# Mutating a minibinder against a gamma carbonic anhydrase family protein

The target is a gamma carbonic anhydrase family protein from Desulfarculaceae.

Target sequence: MIETINKKTPQVDPTAFIAPGAVVLGDVELGLQASVWYGCVLRGDINWIRVGAKTNLQDGVIIHVAHRGQGTQVGSEVVVGHRVVLHSCTVGDQALIGIGAVVLDRAHIGAGAIVAAGAVVPPGMEVPAGALAAGVPAKVIREITPEQRQATLGMMERYLEAAVMHGELLRRHDATGGAD

Starting binder: SEIEKIDKFFTQEELLRLAEDAARQALALMAEGKFNPKEEELVREGARKIRNGDRLTTKDVANLLYLVAVAFV

Modelled complex:
């Protein structure tokens, strides 16, 4: 679950939620109220991983890193959809990474940007703040609207509530001591 | 303008390719009741443009892609 490797132990804020079945190991930092959902793998074995406050990493998200260069940095209040892969990239605050997208080495997702479902953001690509990018390989399509920006923040807030609910469920299970 | 500049980076064929998949997914999601009335209007407008062969803009495509992206989070 949470493991030390190469003398690096994940630094997990006490308010963060880590679901059962998630693997978090090595040089990983999880900020205030971050959530790591079922089946995620955050492997900070050969470089660093940073996840900001209130960010959710939905089920099956994979974060890894290149040996040289940058690790993977995910900002605060980010929505990272199911089965997303982030590899040695930077994701700005309040971005949304759509289900199944792939963001590769040295890509930079600007604050409030959206990566469409299933997109592949190639190495070194810059997605401007507040832009939507889509496709394989991804291209910048257009700026999102203020209404779309607000709705994306609403998704993040919904996941804060979900993390509280799942955390309470799991604490209740632990309190019964697996009395099955 | 910024809008015209962005639209010039895409052929109608590229926009159609992106929009067709997104529209099909968005229509299915709408049938499942996933969208509010304002979002349904965006889906119907985009789908109508594709069906009729009307010229697509990056706004049309982005609206559909956005709706699909947020529906699965």
């Amino acid at each position: 679950m949470i493991e030390t490797i190469n003398k690096k132990t994940p630094q997990v804020d006490p308010t963060a939620f880590i679901a059962p079945g998630a693997v978090v190991l090595g040089d990983v930092e999880l900020g205030l109220q971050a959530s790591v959902w079922y089946g995620c793998v955050l492997r900070g074995d050969i470089n660093w991983i940073r996840v900001g406050a209130k960010t959710n990493l939905q089920d099956g998200v994979i974060i890894h890193v290149a040996h040289r260069g940058q690790g993977t940095q995910v900002g605060s209040e980010v929505v990272v959809g199911h089965r997303v892969v982030l590899h040695s990239c930077t994701v700005g605050d309040q971005a949304l990474i759509g289900i199944g997208a792939v963001v590769l080495d040295r890509a930079h997702i600007g604050a409030g940007a959206i990566v469409a479902a299933g997109a592949v953001v190639p190495p070194g690509m810059e997605v401007p703040a507040g832009a939507l990018a889509a496709g394989v390989p991804a291209k910048v399509i257009r700026e999102i609207t203020p209404e779309q920006r607000q709705a994306t923040l609403g998704m993040m807030e919904r996941y804060l509530e979900a993390a509280v609910m799942h955390g309470e469920l799991l604490r209740r299970h632990d309190a019964t001591g697996g009395a099955d | 303008s910024e809008i015209e500049k962005i639209d010039k980076f895409f052929t109608q064929e590229e926009l159609l390719r992106l929009a067709e998949d997104a529209a099909r997914q968005a229509l299915a999601l709408m049938a499942e009741g996933k969208f509010n009335p304002k979002e349904e209007e965006l889906v119907r407008e985009g789908a109508r443009k594709i069906r009729n062969g009307d010229r697509l803009t990056t706004k049309d495509v982005a609206n559909l892609l956005y709706l699909v992206a947020v529906a699965f989070v």

Every structure and binding outcome here is a computed prediction, plausible but never measured.

## Trial 1: L65E and Y66Q

The L65E/Y66Q variant is predicted to bind far less strongly than the starting design, our baseline. In the binder's fourth helix, L65 rests against target A116, L132 and A134, while Y66 contacts target I114 and Q148 and hydrogen-bonds to the Q148 backbone. The variant cannot be placed reliably, so its contacts are unknown. Burying a charge in that nonpolar patch is a plausible cost.

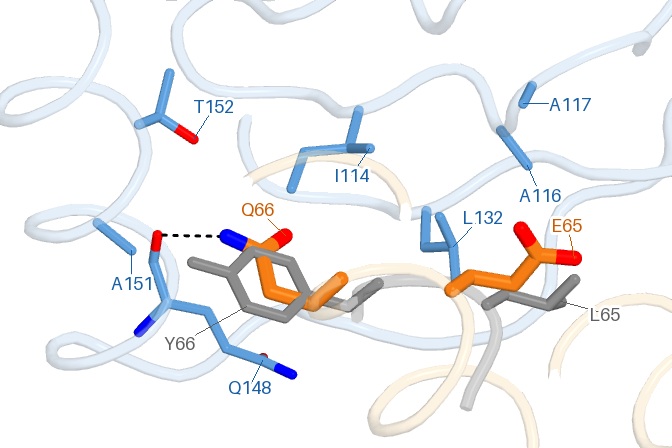
L65E and Y66Q, with old side chains in gray, new ones in orange and target residues, including I114, A116, L132 and Q148, in blue. Here and below, any dashes link polar atoms that lie close in one sampled model; the discussion ignores those that don't recur across predictions.

## Trial 2: Y66Q and V70A

If the binder takes on Y66Q and V70A, binding is expected to be greatly impaired. Y66 again loses its ring, and V70, which only grazes target L96 and M155, shrinks. No dependable binding arrangement emerges. Y66Q is the shared suspect in both trials, though neither tests it alone.

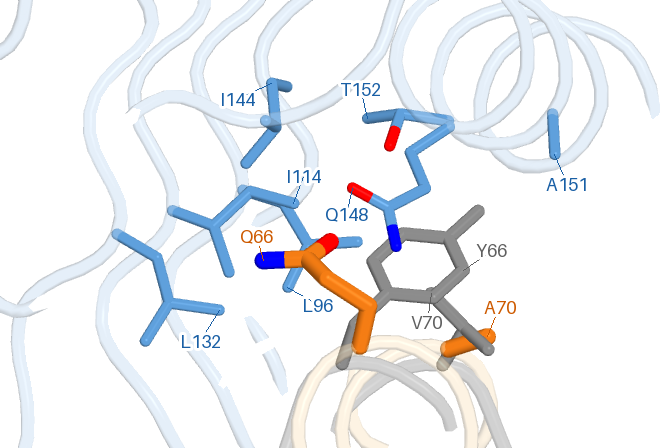
Y66Q and V70A, overlaid on the earlier design's pose, near target L96, I114 and Q148.

## Trial 3: T58S and F72D

For T58S with F72D, the computation gives weaker binding. S58 keeps the hydrogen bond to target R142 but loses threonine's packing against I141 and R142. D72 keeps a backbone hydrogen bond to target H82 but gives up the contact with I99. The lost packing may outweigh a new contact between binder V70 and target M155.

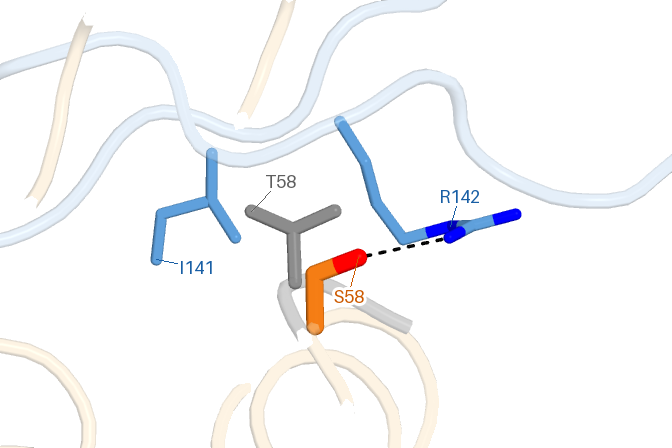
T58S beside target I141 and R142.

## Trial 4: I3Q and T58Y

I3Q with T58Y is predicted to be unfavorable for binding. In the binder's first helix, Q3 lies against target R142, as isoleucine does, and adds a hydrogen bond to the E143 backbone. Y58 still contacts target I141 and R142 but no longer hydrogen-bonds to the arginine. That bond may matter, since the variant falls behind even with extra packing from binder I6 and V70.

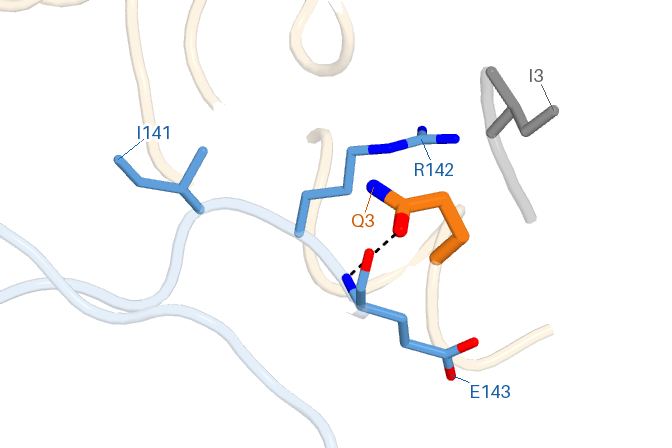
I3Q near target I141, R142 and E143, with the old binder overlaid on the new pose.

## Trial 5: I3Y and T58S

The modeled complex suggests that I3Y with T58S loosens binding. Position 3 trades its contact with target R142 for one with E143. S58 both touches and hydrogen-bonds to R142, but again misses target I141, which suggests a role for threonine's methyl group.

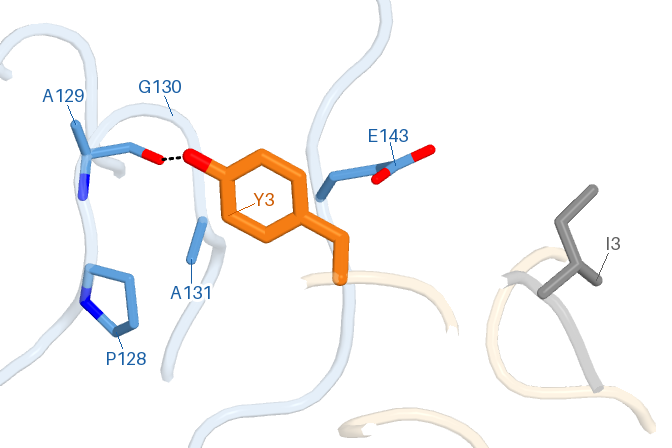
I3Y near target A129, G130 and E143, with the old binder overlaid on the new pose.

## Trial 6: I3E and F72S

For I3E with F72S, the predicted verdict is a gain. E3 replaces nonpolar contact with target R142 by a salt bridge, pairing a carboxylate with the positive side chain. S72 still meets target I99, although the backbone hydrogen bond to H82 disappears.

Elsewhere, binder Y66 gains contact with target A151 and loses its bond to the Q148 backbone, and binder T58 stops packing against R142. The salt bridge is the likeliest benefit, but the two mutations are not separated. Both enter the baseline.

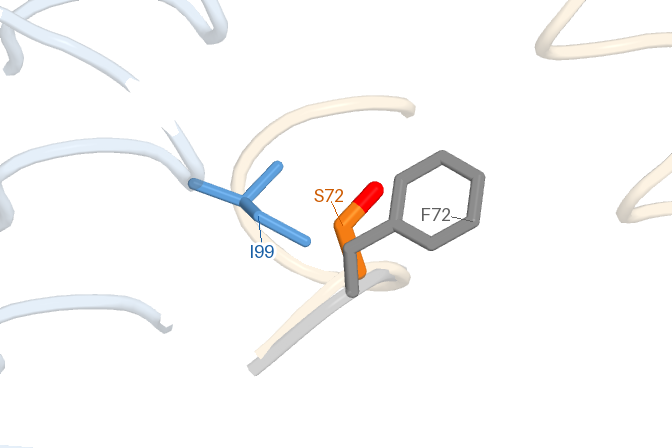
F72S beside target I99.

## Trial 7: N63Y

The N63Y variant is predicted to bind less strongly than the new baseline. N63 hydrogen-bonds to target Q148, whereas tyrosine merely brushes it. Binder L18 and Y66 also lose their respective contacts with target A134 and A151. A compact amide appears to suit this spot better than a bulky ring.

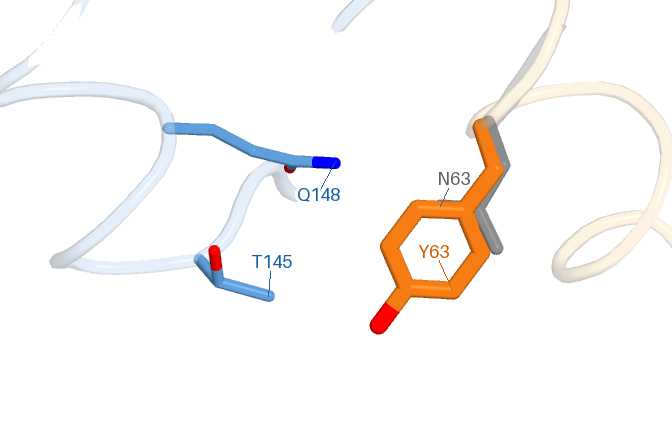
N63Y near target T145 and Q148.

## Trial 8: E3N and A69S

With E3N and A69S, engagement with the target is expected to suffer. Neutral N3 touches target R142 and hydrogen-bonds to the E143 backbone, but cannot form the salt bridge. Where A69 only skims target L96 and I114, S69 presses against A116 and hydrogen-bonds to the A117 backbone. Losses elsewhere include the bond from binder N63 to target Q148. Either mutation could be responsible.

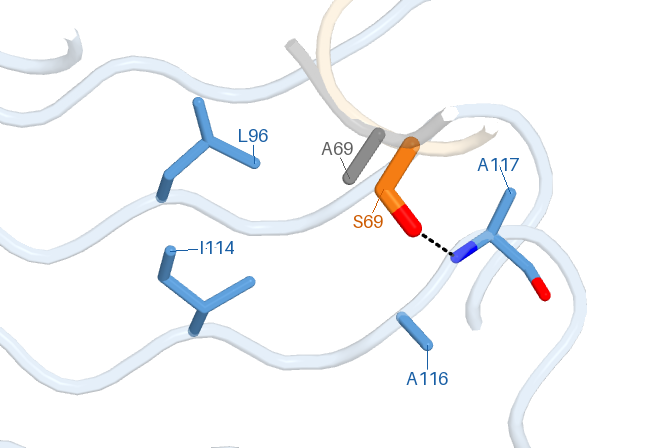
A69S among target L96, I114, A116 and A117.

## Trial 9: A69S

A69S alone is computed to be unfavorable for binding, even with E3 in place. Serine makes the same contacts with target A116 and A117, while binder Y66 exchanges its packing against target A151 for a bond to the Q148 backbone. Added hydrogen bonds need not help: a hydroxyl must shed water to enter this largely nonpolar site, which may cost more than its bond returns.

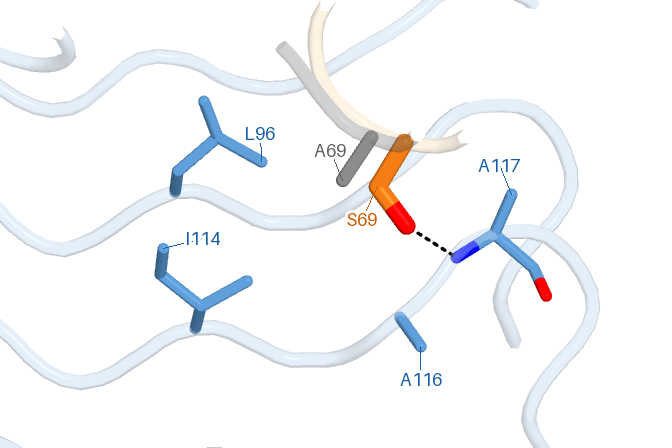
A69S as a single mutation, with target L96, I114, A116 and A117.

## Trial 10: I6V

The modeled complex suggests that I6V leaves binding about the same. I6 makes only glancing contact with target I141 and R142, and the shorter valine still grazes I141. Little seems to depend on the missing carbon, and the baseline keeps I6.

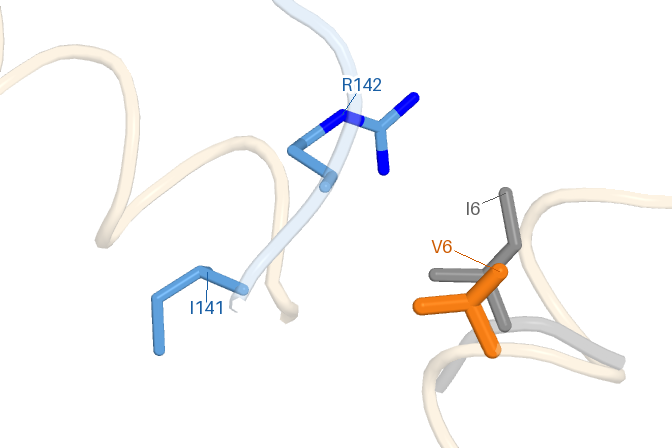
I6V near target I141 and R142.

## Trial 11: T58V and A62V

For T58V with A62V, the computed verdict is a large loss. Valine resembles threonine in shape but has no hydroxyl, so V58 touches target R142 without the hydrogen bond, and it also leaves I141. V62 reaches both I141 and R142, where alanine meets only R142. Binder L18 loses target A134. The missing hydroxyl, crowding at position 62, or both could explain the drop.

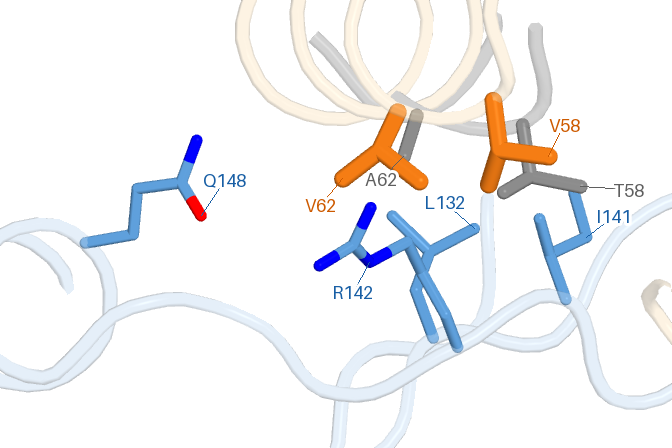
T58V and A62V with target L132, I141, R142 and Q148.

## Trial 12: L65F and Y66W

The L65F/Y66W variant is predicted to bind about as strongly as the baseline. F65 covers the same target residues as leucine: A116, L132 and A134. W66 retains target I114, Q148 and A151 and adds a bond to the Q148 backbone. Binder T58 and V61 gain packing, while L18 loses it. This surface seems to accept larger hydrophobic groups without rewarding them, and neither mutation is kept.

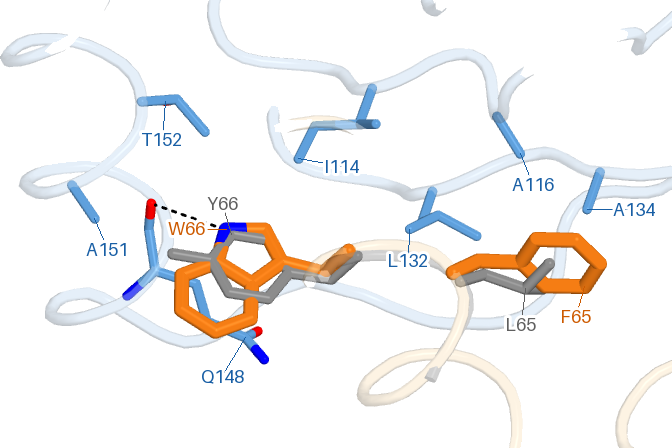
L65F and Y66W against target I114, A116, L132, A134, Q148 and A151.

## Trial 13: A69D and S72Y

If the binder takes on A69D and S72Y, binding is expected to weaken sharply. Like serine, D69 contacts target A116 and bonds to the A117 backbone. Y72 only brushes target H82 and I99, despite being larger than S72, which sits against I99. Although some contacts form elsewhere, binder L65 loses target A116 and A134, and binder L18 also loses A134. A charge at position 69 may disrupt this nonpolar patch, but S72Y could contribute too.

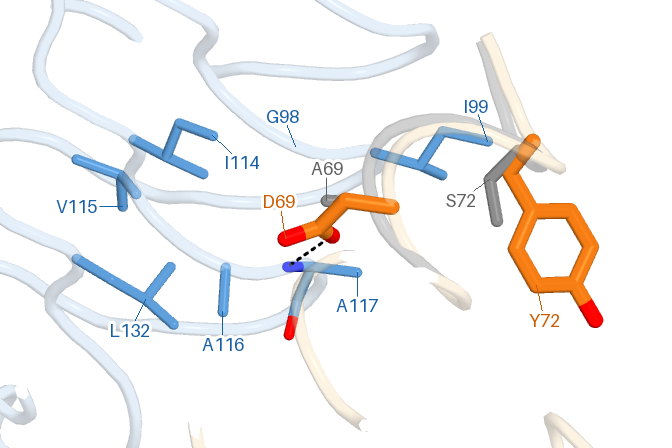
A69D and S72Y near target I99, I114, A116 and A117.

## Trial 14: E3D

E3D is predicted to be favorable for binding. Both acids form a salt bridge with target R142, but with aspartate, binder T58 regains its packing against that arginine. The shorter side chain may hold R142 where its other partners fit better. This single mutation earns the credit and joins the baseline.

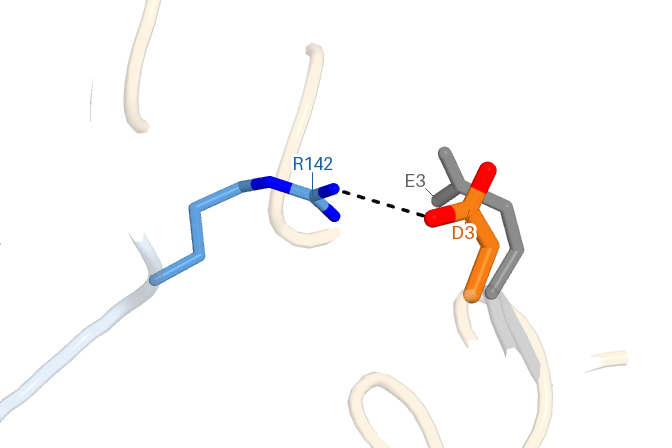
E3D beside target R142.

## Trial 15: F9N and Y66T

The modeled complex suggests that F9N with Y66T tightens binding. F9 has no consistent target contact, and N9 only grazes target K139. T66 keeps tyrosine's contacts with target I114 and Q148, adds L132 and hydrogen-bonds to Q148. It gives up target A151, which binder V70 now covers.

Position 66 therefore appears not to need a ring, since threonine offers both a methyl group for packing and a hydroxyl for bonding. The contacts point to Y66T, although F9N may also help. Both are carried forward.

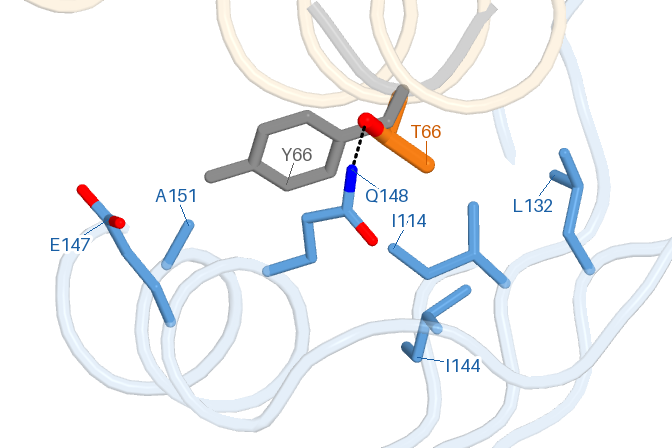
Y66T among target I114, L132, Q148 and A151.

## The final design

The best design carries I3D, F9N, Y66T and F72S relative to the start, and is predicted to bind far better.

Final binder: SEDEKIDKNFTQEELLRLAEDAARQALALMAEGKFNPKEEELVREGARKIRNGDRLTTKDVANLLTLVAVASV

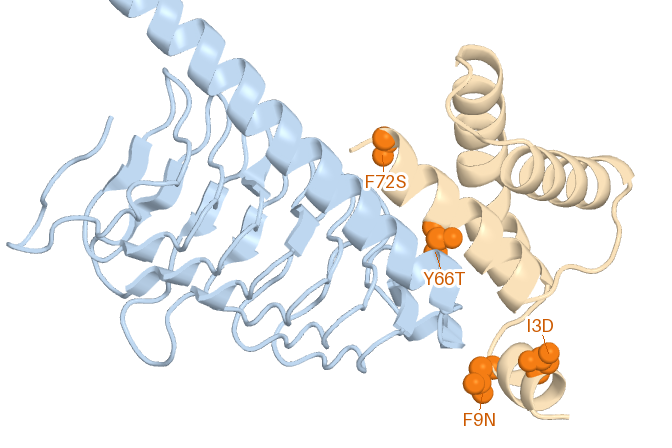
The final complex, with the target in pale blue, the binder in pale orange and side chains that differ from the start as orange spheres.

## What this target wants from a binder

The predictions favor surrounding target R142. That means an acid at binder position 3, preferably aspartate, threonine at 58 for both packing and a hydrogen bond, and K59 and a small A62 alongside. Every replacement of T58 fares worse, though always with a second mutation. Nearby, binder F10 lies against target K139 and I141, and binder E14 pairs with K139. Neither is varied here.

Along the fourth helix, the models favor leucine or phenylalanine at 65 over target A116 and L132, and asparagine at 63 to bond with target Q148. Position 66 should reach target I114 and Q148, as threonine does in the best design and as tyrosine and tryptophan also can. Serine suffices at 72 against target I99, while binder V70 and V73 cover target M155.

The predictions argue most directly against a polar residue at 69 and tyrosine at 63. With less certainty, because the mutations come in pairs, they also discourage glutamate at 65, glutamine at 66, valine at 62, and aspartate or tyrosine at 72.